Target, AlpA family phage regulatory protein from Acetobacter (possibly one domain of it): MSKADGQTGKQRPTMPDWPRIMRREKAAQYLDISPSLLDREVASGRLPKPVQLTPTVRGWVRDDLDAMIDDLKNPMDPASDWI
Starting binder, a 94-residue minibinder: SSEEAREEARRSEELAEEYDRKADELLEEVEEVGRRVRDPEIREKLPEVYEKNRELFERKVERYRLPRYVRYRALLLEEFERGLRRAIRRVRRQ

Predicted structure:
Amino acid sequence: MSKADGQTGKQRPTMPDWPRIMRREKAAQYLDISPSLLDREVASGRLPKPVQLTPTVRGWVRDDLDAMIDDLKNPMDPASDWI
Amino acid sequence: SSEEAREEARRSEELAEEYDRKADELLEEVEEVGRRVRDPEIREKLPEVYEKNRELFERKVERYRLPRYVRYRALLLEEFERGLRRAIRRVRRQ
């Protein structure tokens, strides 16, 4: 019995912990879209560009993704204001 | 890169000029429709809708003022113009 007390210090969440900075595959998973769709939405401007973490590695900041998604939920809709 | 940053800055300046022009054009259309509309409630409401949405647009653009967001600011401008033109069309049909 090598782990009498080891179990109490580590609980698995019911969902993956989402890191503050995510590489392409994890960022796509976080948004529940394909990596190819992520690339296209970044190119169109609807999703933020990744930040440069090292000379060879880019990652998405979770707060940037969340902020831009939140803005999509609050569109400018003047016609709706009229009705 | 410095080349990407220069391009984003150039696009940001162009977008600001486009916004100034489009906002003026939209305000002129709002005022023109207002002169034709007989219902005083509608006449008063349309400028309020314009002003509310202009202020919302400007707040969103300020939040995303860094050059790296220039493409998103362009989408915001498209949304602003398209929404206001739709509202103006609805008023003209009434």
């Amino acid at each position: 019995m090598s782990k009498a007390d080891g179990q109490t210090g580590k609980q698995r969440p019911t969902m993956p912990d989402w890191p503050r900075i995510m590489r392409r595959e994890k960022a796509a998973q976080y948004l529940d879209i394909s990596p190819s769709l992520l690339d296209r939405e970044v190119a169109s401007g609807r999703l933020p560009k990744p930040v440069q973490l090292t000379p060879t590695v880019r990652g998405w900041v979770r707060d940037d993704l969340d902020a831009m998604i939140d803005d999509l939920k609050n569109p400018m809709d003047p016609a709706s204001d009229w009705i | 890169s410095s080349e990407e940053a220069r391009e984003e800055a150039r696009r940001s300046e162009e977008l600001a000029e486009e916004y100034d022009r489009k906002a003026d054009e939209l305000l002129e259309e709002v005022e023109e429709v207002g002169r034709r509309v007989r219902d005083p409630e509608i006449r008063e409401k349309l400028p309020e809708v314009y002003e509310k949405n202009r202020e919302l647009f400007e707040r969103k653009v300020e939040r995303y003022r860094l050059p790296r967001y220039v493409r998103y600011r362009a989408l915001l401008l498209e949304e602003f113009e398209r929404g206001l033109r739709r509202a103006i069309r609805r008023v003209r049909r009434q």

The site on the target combined helical residues (Ala43, Ser44, Asp63, Asp64, Ala67, Met68, Asp71, Pro78, Ala79), the strand residue Val51, and loop residues Gly45, Arg46, Pro48, Lys49, Asn74, Pro75, Met76, Asp77, Trp82 and Ile83. It offered acidic side chains, two basic ones, and a nonpolar stretch around Met76, Pro78 and Trp82. Everything below is computed: both the structures and the verdicts on binding came from a model's view of the interface, and nothing was measured. Each step was compared with the baseline, meaning the best design up to that point.

Step 1 put leucine in place of Arg71, at the start of the binder's helix 3. Per the model, this swap probably impairs recognition of the target, by a plain margin. The baseline stayed as it was. Neither the arginine nor the leucine version gave a pose clear enough to assign contacts, so the structures could not explain the result. The swap did remove a positive charge from a binder facing several target acids, which may have mattered.

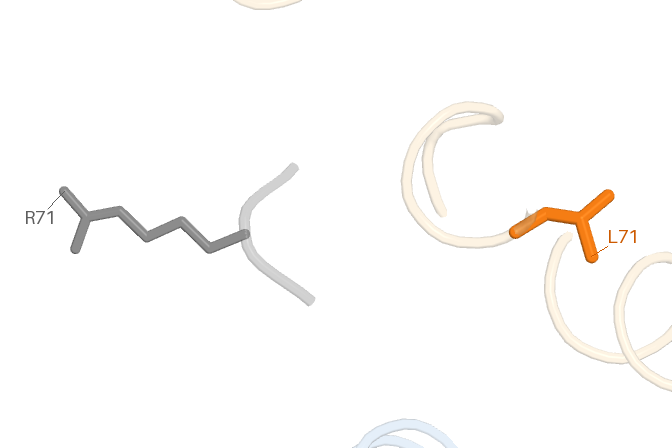
Leucine in place of Arg71, with the old binder laid onto the new pose; the old side chain is gray and the new one orange, target residues are blue in these close-ups, and none lies close enough to be drawn here. Each close-up shows one of several predicted models, with close polar atoms joined by dashes; the description keeps to bonds found in a majority of the models.

Step 2 returned to Arg71 and put lysine there. If this swap is made, binding to the target is likely to be better, again by a plain margin. Lysine 71 was carried into the baseline. With it the model settled on a definite pose, in which the Lys71 side chain hydrogen-bonded to the backbone of the target's Ala43 and lay against Ser44. Lysine kept the positive charge that leucine had lacked, and its long polar chain probably suited this small, polar corner of the target. Since the arginine version had no clear pose, the two basic residues could not be compared contact by contact.

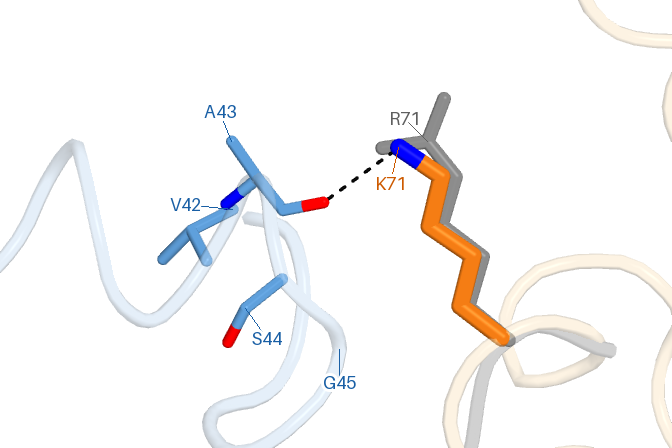
Lysine in place of Arg71, near target residues Val42, Ala43, Ser44 and Gly45.

Step 3 put tyrosine in place of Lys45, in helix 2. Predicted binding verdict, tyrosine 45 in the binder: much worsened. The baseline was kept. There, Lys45 had rested against the target's Trp82; with tyrosine, no reliable pose remained. An aromatic ring might have been expected to like a tryptophan, but tyrosine is bulkier and more rigid than lysine and carries no charge, and it probably could not be accommodated in the same place.

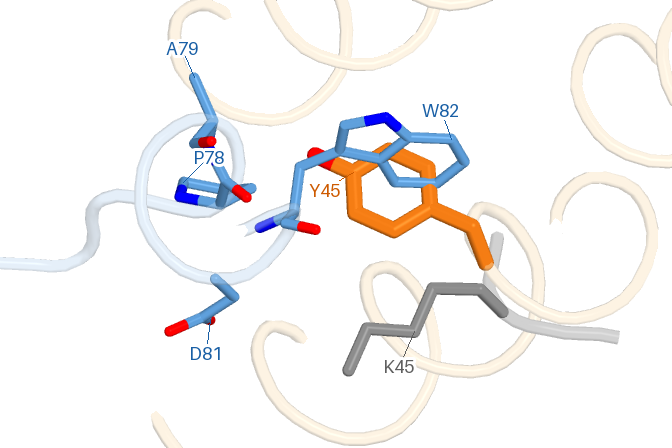
Tyrosine in place of Lys45, laid onto the earlier design's pose, near target residues Pro78, Ala79, Asp81 and Trp82.

Step 4 put lysine in place of Leu56, also in helix 2. Predicted affinity class for lysine 56: compromised, to a plain rather than drastic degree. The baseline did not change. Leu56 had made nonpolar contact with the target's Met76, and the lysine version showed no dependable contacts. A charged side chain is a poor partner for methionine, which is the likely reason.

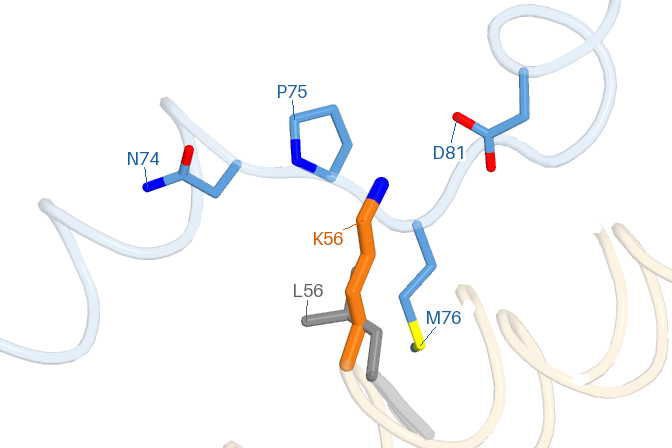
Lysine in place of Leu56, near target residues Asn74, Pro75, Met76 and Asp81.

Step 5 put proline in place of Glu79, in the middle of helix 3. The binder bearing proline 79 was predicted to underperform the baseline by a wide margin, and the swap was dropped. Glu79 had hydrogen-bonded through its side chain to the backbone of Met76 and also packed against that residue. Proline cannot make that side-chain bond, and it tends to disrupt a helix when placed inside one. Either effect could account for the loss of a trustworthy pose.

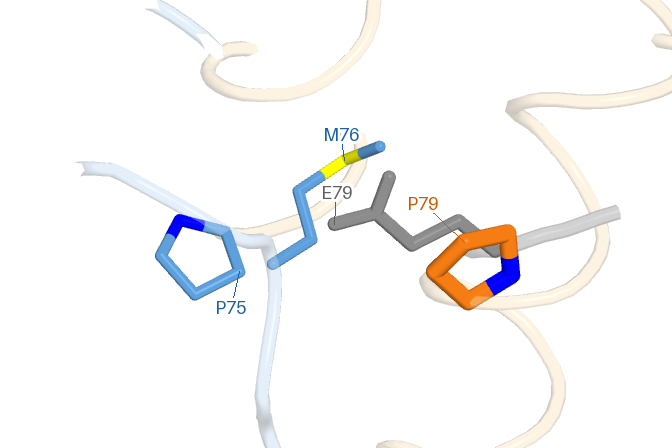
Proline in place of Glu79, laid onto the earlier design's pose, near target residues Pro75 and Met76.

Step 6 put aspartate in place of Phe80, the next residue along helix 3. Per the model, this swap probably impairs recognition of the target severely. The baseline stood. Phe80 had packed on Met76, and no clear pose survived its replacement. A small, negatively charged side chain cannot replace the broad nonpolar surface of phenylalanine, so the likely cost was a lost greasy contact.

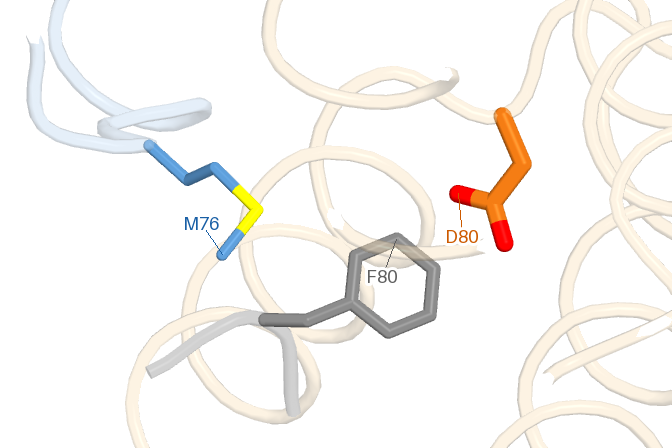
Aspartate in place of Phe80, laid onto the earlier design's pose, near the target's Met76.

Step 7 went back to Glu79 and put lysine there. If this swap is made, binding to the target is likely to be far poorer. The baseline kept its glutamate. The hydrogen bond to the Met76 backbone and the packing on Met76 were both gone from the prediction, with no clear pose in their place. Unlike proline, lysine is at home in a helix, so helix disruption need not be the whole story at this position. The acidic side chain itself seemed to matter.

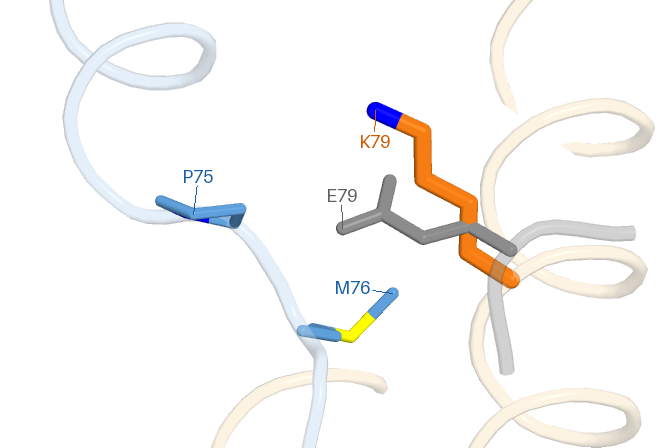
Lysine in place of Glu79, near target residues Pro75 and Met76.

Step 8 put arginine in place of Lys45. Predicted binding verdict, arginine 45 in the binder: steady. It was not carried forward. Arginine kept the packing on Trp82 and added side-chain hydrogen bonds to the backbone of the target's Asp81, Trp82 and Ile83, while the binder's Arg86 came to rest on Ala79. Those apparent gains did not raise the overall prediction, and the contacts do not say why. Arginine did share lysine's charge and length, which probably explains why it was tolerated where tyrosine was not.

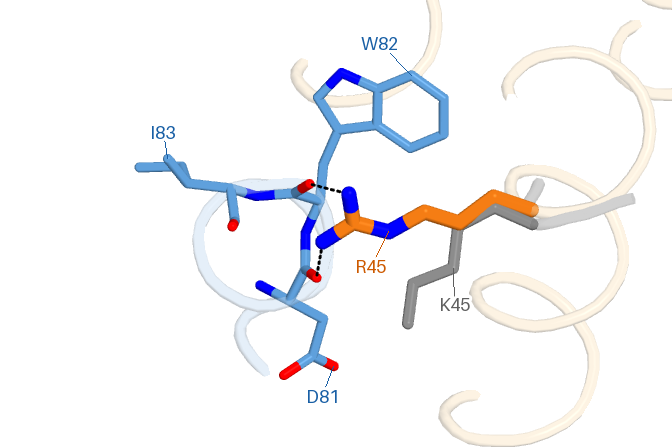
Arginine in place of Lys45, near target residues Asp81, Trp82 and Ile83.

Step 9 put arginine in place of Tyr72, near the start of helix 3. Predicted affinity class for arginine 72: unaltered. The baseline kept its tyrosine. Tyr72 had packed on Gly45 and Met68 and hydrogen-bonded to Asp71. Arginine held on to Met68 and met Asp71 with a salt bridge, but gave up Gly45. Elsewhere, the binder's Lys60 gained packing on Met76 and Arg86 on Ala79, while Glu4 lost its salt bridge with Lys49, Tyr64 its packing on Met68, and Leu84 its packing on Pro78. The likeliest reading is a trade, one polar link to Asp71 for another.

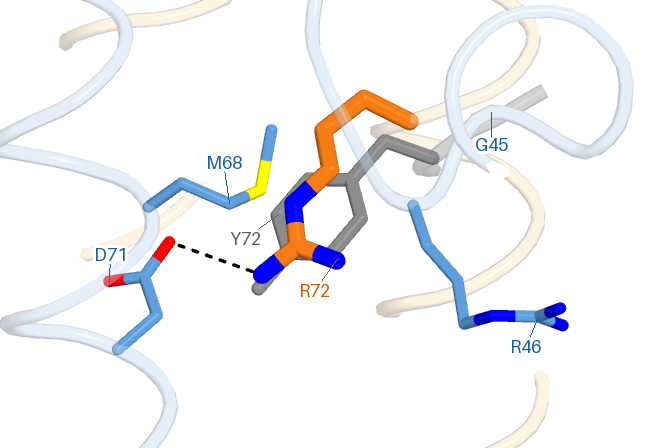
Arginine in place of Tyr72, near target residues Gly45, Arg46, Met68 and Asp71.

Step 10 put arginine in place of Leu84, farther along helix 3. The binder bearing arginine 84 was predicted to underperform the baseline by a wide margin. The swap was not kept. Leu84 had packed on the target's Pro78, and the arginine version gave no clear pose. The same contact had vanished in the previous step without a net penalty, so its loss alone probably does not explain the drop. Placing a large, charged side chain at a nonpolar spot is the more likely trouble.

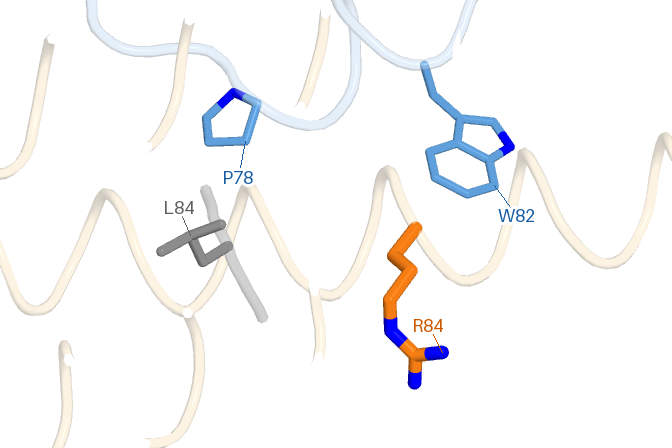
Arginine in place of Leu84, laid onto the earlier design's pose, near target residues Pro78 and Trp82.

Step 11 put phenylalanine in place of Tyr69, in the loop just before helix 3. Per the model, this swap probably enhances recognition of the target, by a plain margin. Phenylalanine 69 joined lysine 71 in the baseline. Tyr69 had made only marginal contact with Pro48, Asp64 and Met68; phenylalanine packed properly on Asp64 and Met68. Tyr64 of the binder also gained packing on Ala67, and Arg86 on Ala79. Removing the hydroxyl left a less polar ring, probably a better match for Met68.

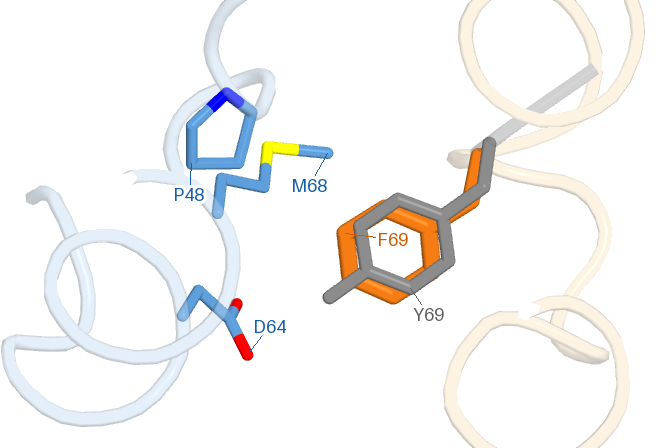
Phenylalanine in place of Tyr69, near target residues Pro48, Asp64 and Met68.

Step 12 put aspartate in place of Leu75, in the first half of helix 3. If this swap is made, binding to the target is likely to be far poorer. The baseline was left alone. Leu75 had packed on Gly45 and Arg46. On paper, an acid beside Arg46 could have formed a salt bridge, but the model found no reliable pose at all. The loss of leucine's nonpolar bulk probably outweighed any attraction between the charges.

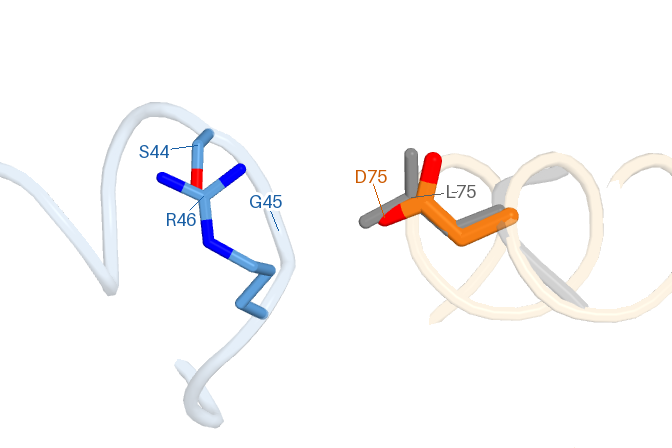
Aspartate in place of Leu75, laid onto the earlier design's pose, near target residues Ser44, Gly45 and Arg46.

Step 13 put tyrosine in place of Ala87, toward the end of helix 3. Predicted binding verdict, tyrosine 87 in the binder: improved, by a plain margin. It was added to the baseline. Ala87 had reached only Ala79, whereas tyrosine packed on Pro78 and Trp82. Arg90 and Gln94 also came onto Trp82, and Lys60 onto Met76. In exchange, Lys45 and Leu46 left Trp82, and Arg63 lost its salt bridge with Asp71. A large aromatic side chain probably covered the nonpolar Pro78 and Trp82 far better than a methyl group could.

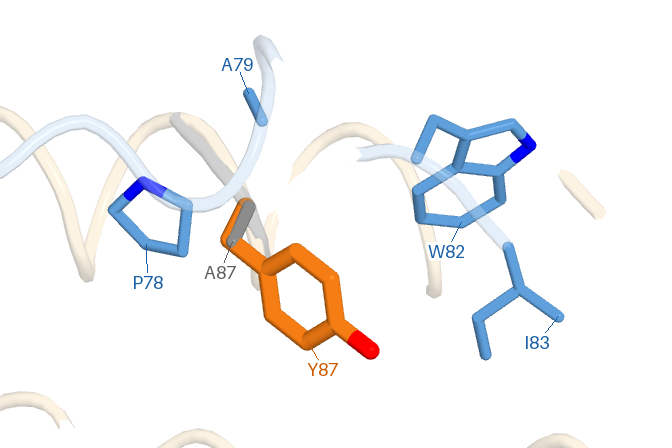
Tyrosine in place of Ala87, near target residues Pro78, Ala79, Trp82 and Ile83.

Step 14 put alanine in place of Gly83, in helix 3. Predicted affinity class for alanine 83: severely compromised. Glycine stayed in the baseline. Gly83 had only grazed Met76 and Pro78. Alanine packed on Trp82, but the binder as a whole had moved to a different pose. Even one added methyl group was probably too much at this close approach, so a new local contact came at the expense of the wider arrangement.

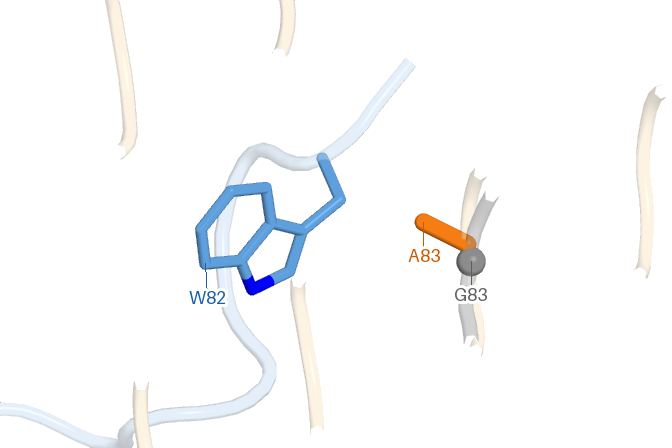
Alanine in place of Gly83, with the old binder laid onto the new pose, near the target's Trp82.

Step 15 put methionine in place of Lys60, in helix 2. The binder bearing methionine 60 was predicted to underperform the baseline by a wide margin, and lysine was retained. Lys60 had packed on Asp71 and Met76, and its side chain had hydrogen-bonded to the backbone of Asn74. Methionine is similar in length and could in principle suit Met76, but it has no charge to set beside Asp71 and cannot replace lysine's hydrogen bond. That probably explains why no clear pose remained.

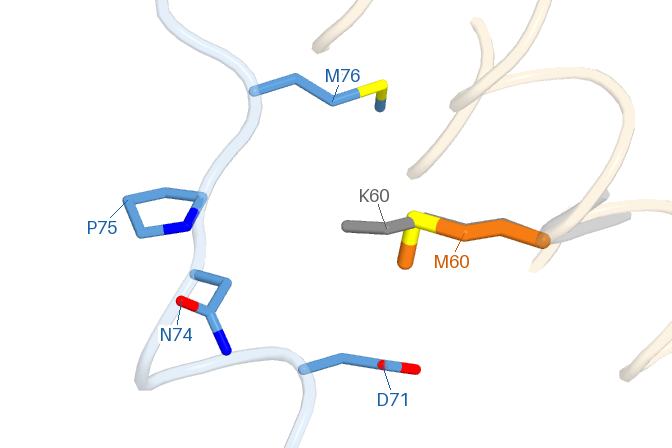
Methionine in place of Lys60, near target residues Asp71, Asn74, Pro75 and Met76.

Step 16 put threonine in place of Val33, in helix 1. Per the model, this swap probably leaves recognition of the target intact. The baseline was unchanged. Neither side chain made lasting contact with the target, which fits the flat result.

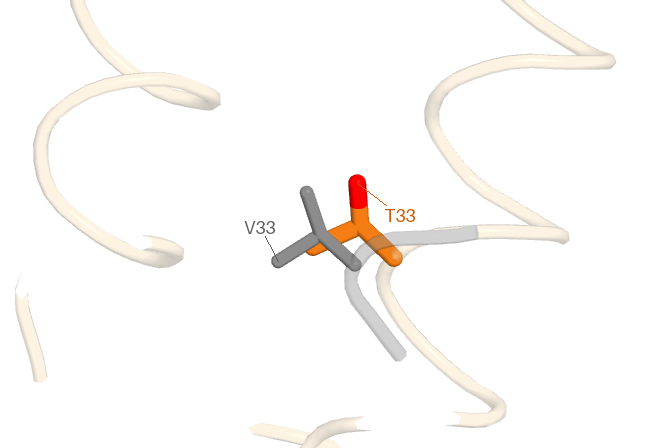
Threonine in place of Val33; no target residue lies close enough to be drawn.

The best design overall was therefore the one from step 13, carrying lysine 71, phenylalanine 69 and tyrosine 87. It was predicted to be far better than the starting binder, with a confidently modelled interface.

Final binder: SSEEAREEARRSEELAEEYDRKADELLEEVEEVGRRVRDPEIREKLPEVYEKNRELFERKVERYRLPRFVKYRALLLEEFERGLRRYIRRVRRQ

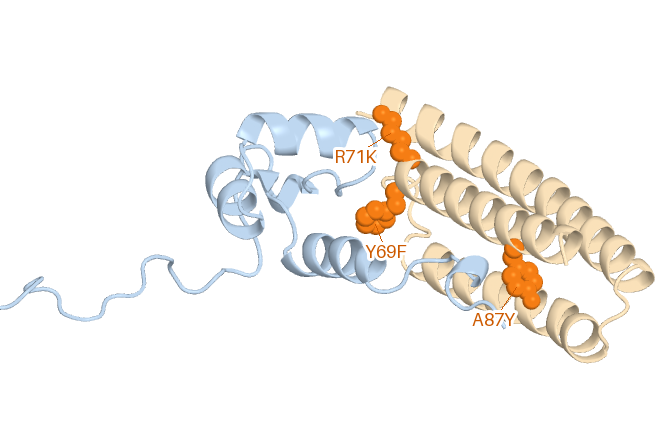
The whole final complex, with the target in pale blue, the binder in pale orange, and the side chains that differ from the start shown as orange spheres.

Taken together, the predictions favor a binder that presses helices 2 and 3 against the target's Met76, Pro78 and Trp82. Around Met76 they favor nonpolar side chains at 56 and 80, with Phe57 and Leu76 adding untested contacts. Glutamate belongs at 79, where both proline and lysine fared far worse, and lysine at 60, where it serves Asp71 and the Asn74 backbone. Tyrosine suits 87, beside Pro78 and Trp82, and glycine should stay at 83.

At the other end, the predictions favor lysine at 71 near Ala43, phenylalanine at 69 against Met68, and leucine at 75 over Gly45 and Arg46. Position 72 accepted tyrosine or arginine, both of which linked to Asp71. Position 45 accepted lysine or arginine but not tyrosine. Position 33 tolerated threonine and appears to lie outside the interface. Salt bridges from Glu4 and Glu8 to Lys49, Arg68 to Asp64, and Arg86 to Asp77 also appear in the final model, though no swap tested those residues directly.

The clearest thing to avoid is a charged side chain where a nonpolar one was packing, as at 56, 75, 80 and 84. A nearby opposite charge, such as Arg46, did not rescue such a swap. Nor did added contacts guarantee a better prediction, as arginine 45 and alanine 83 showed.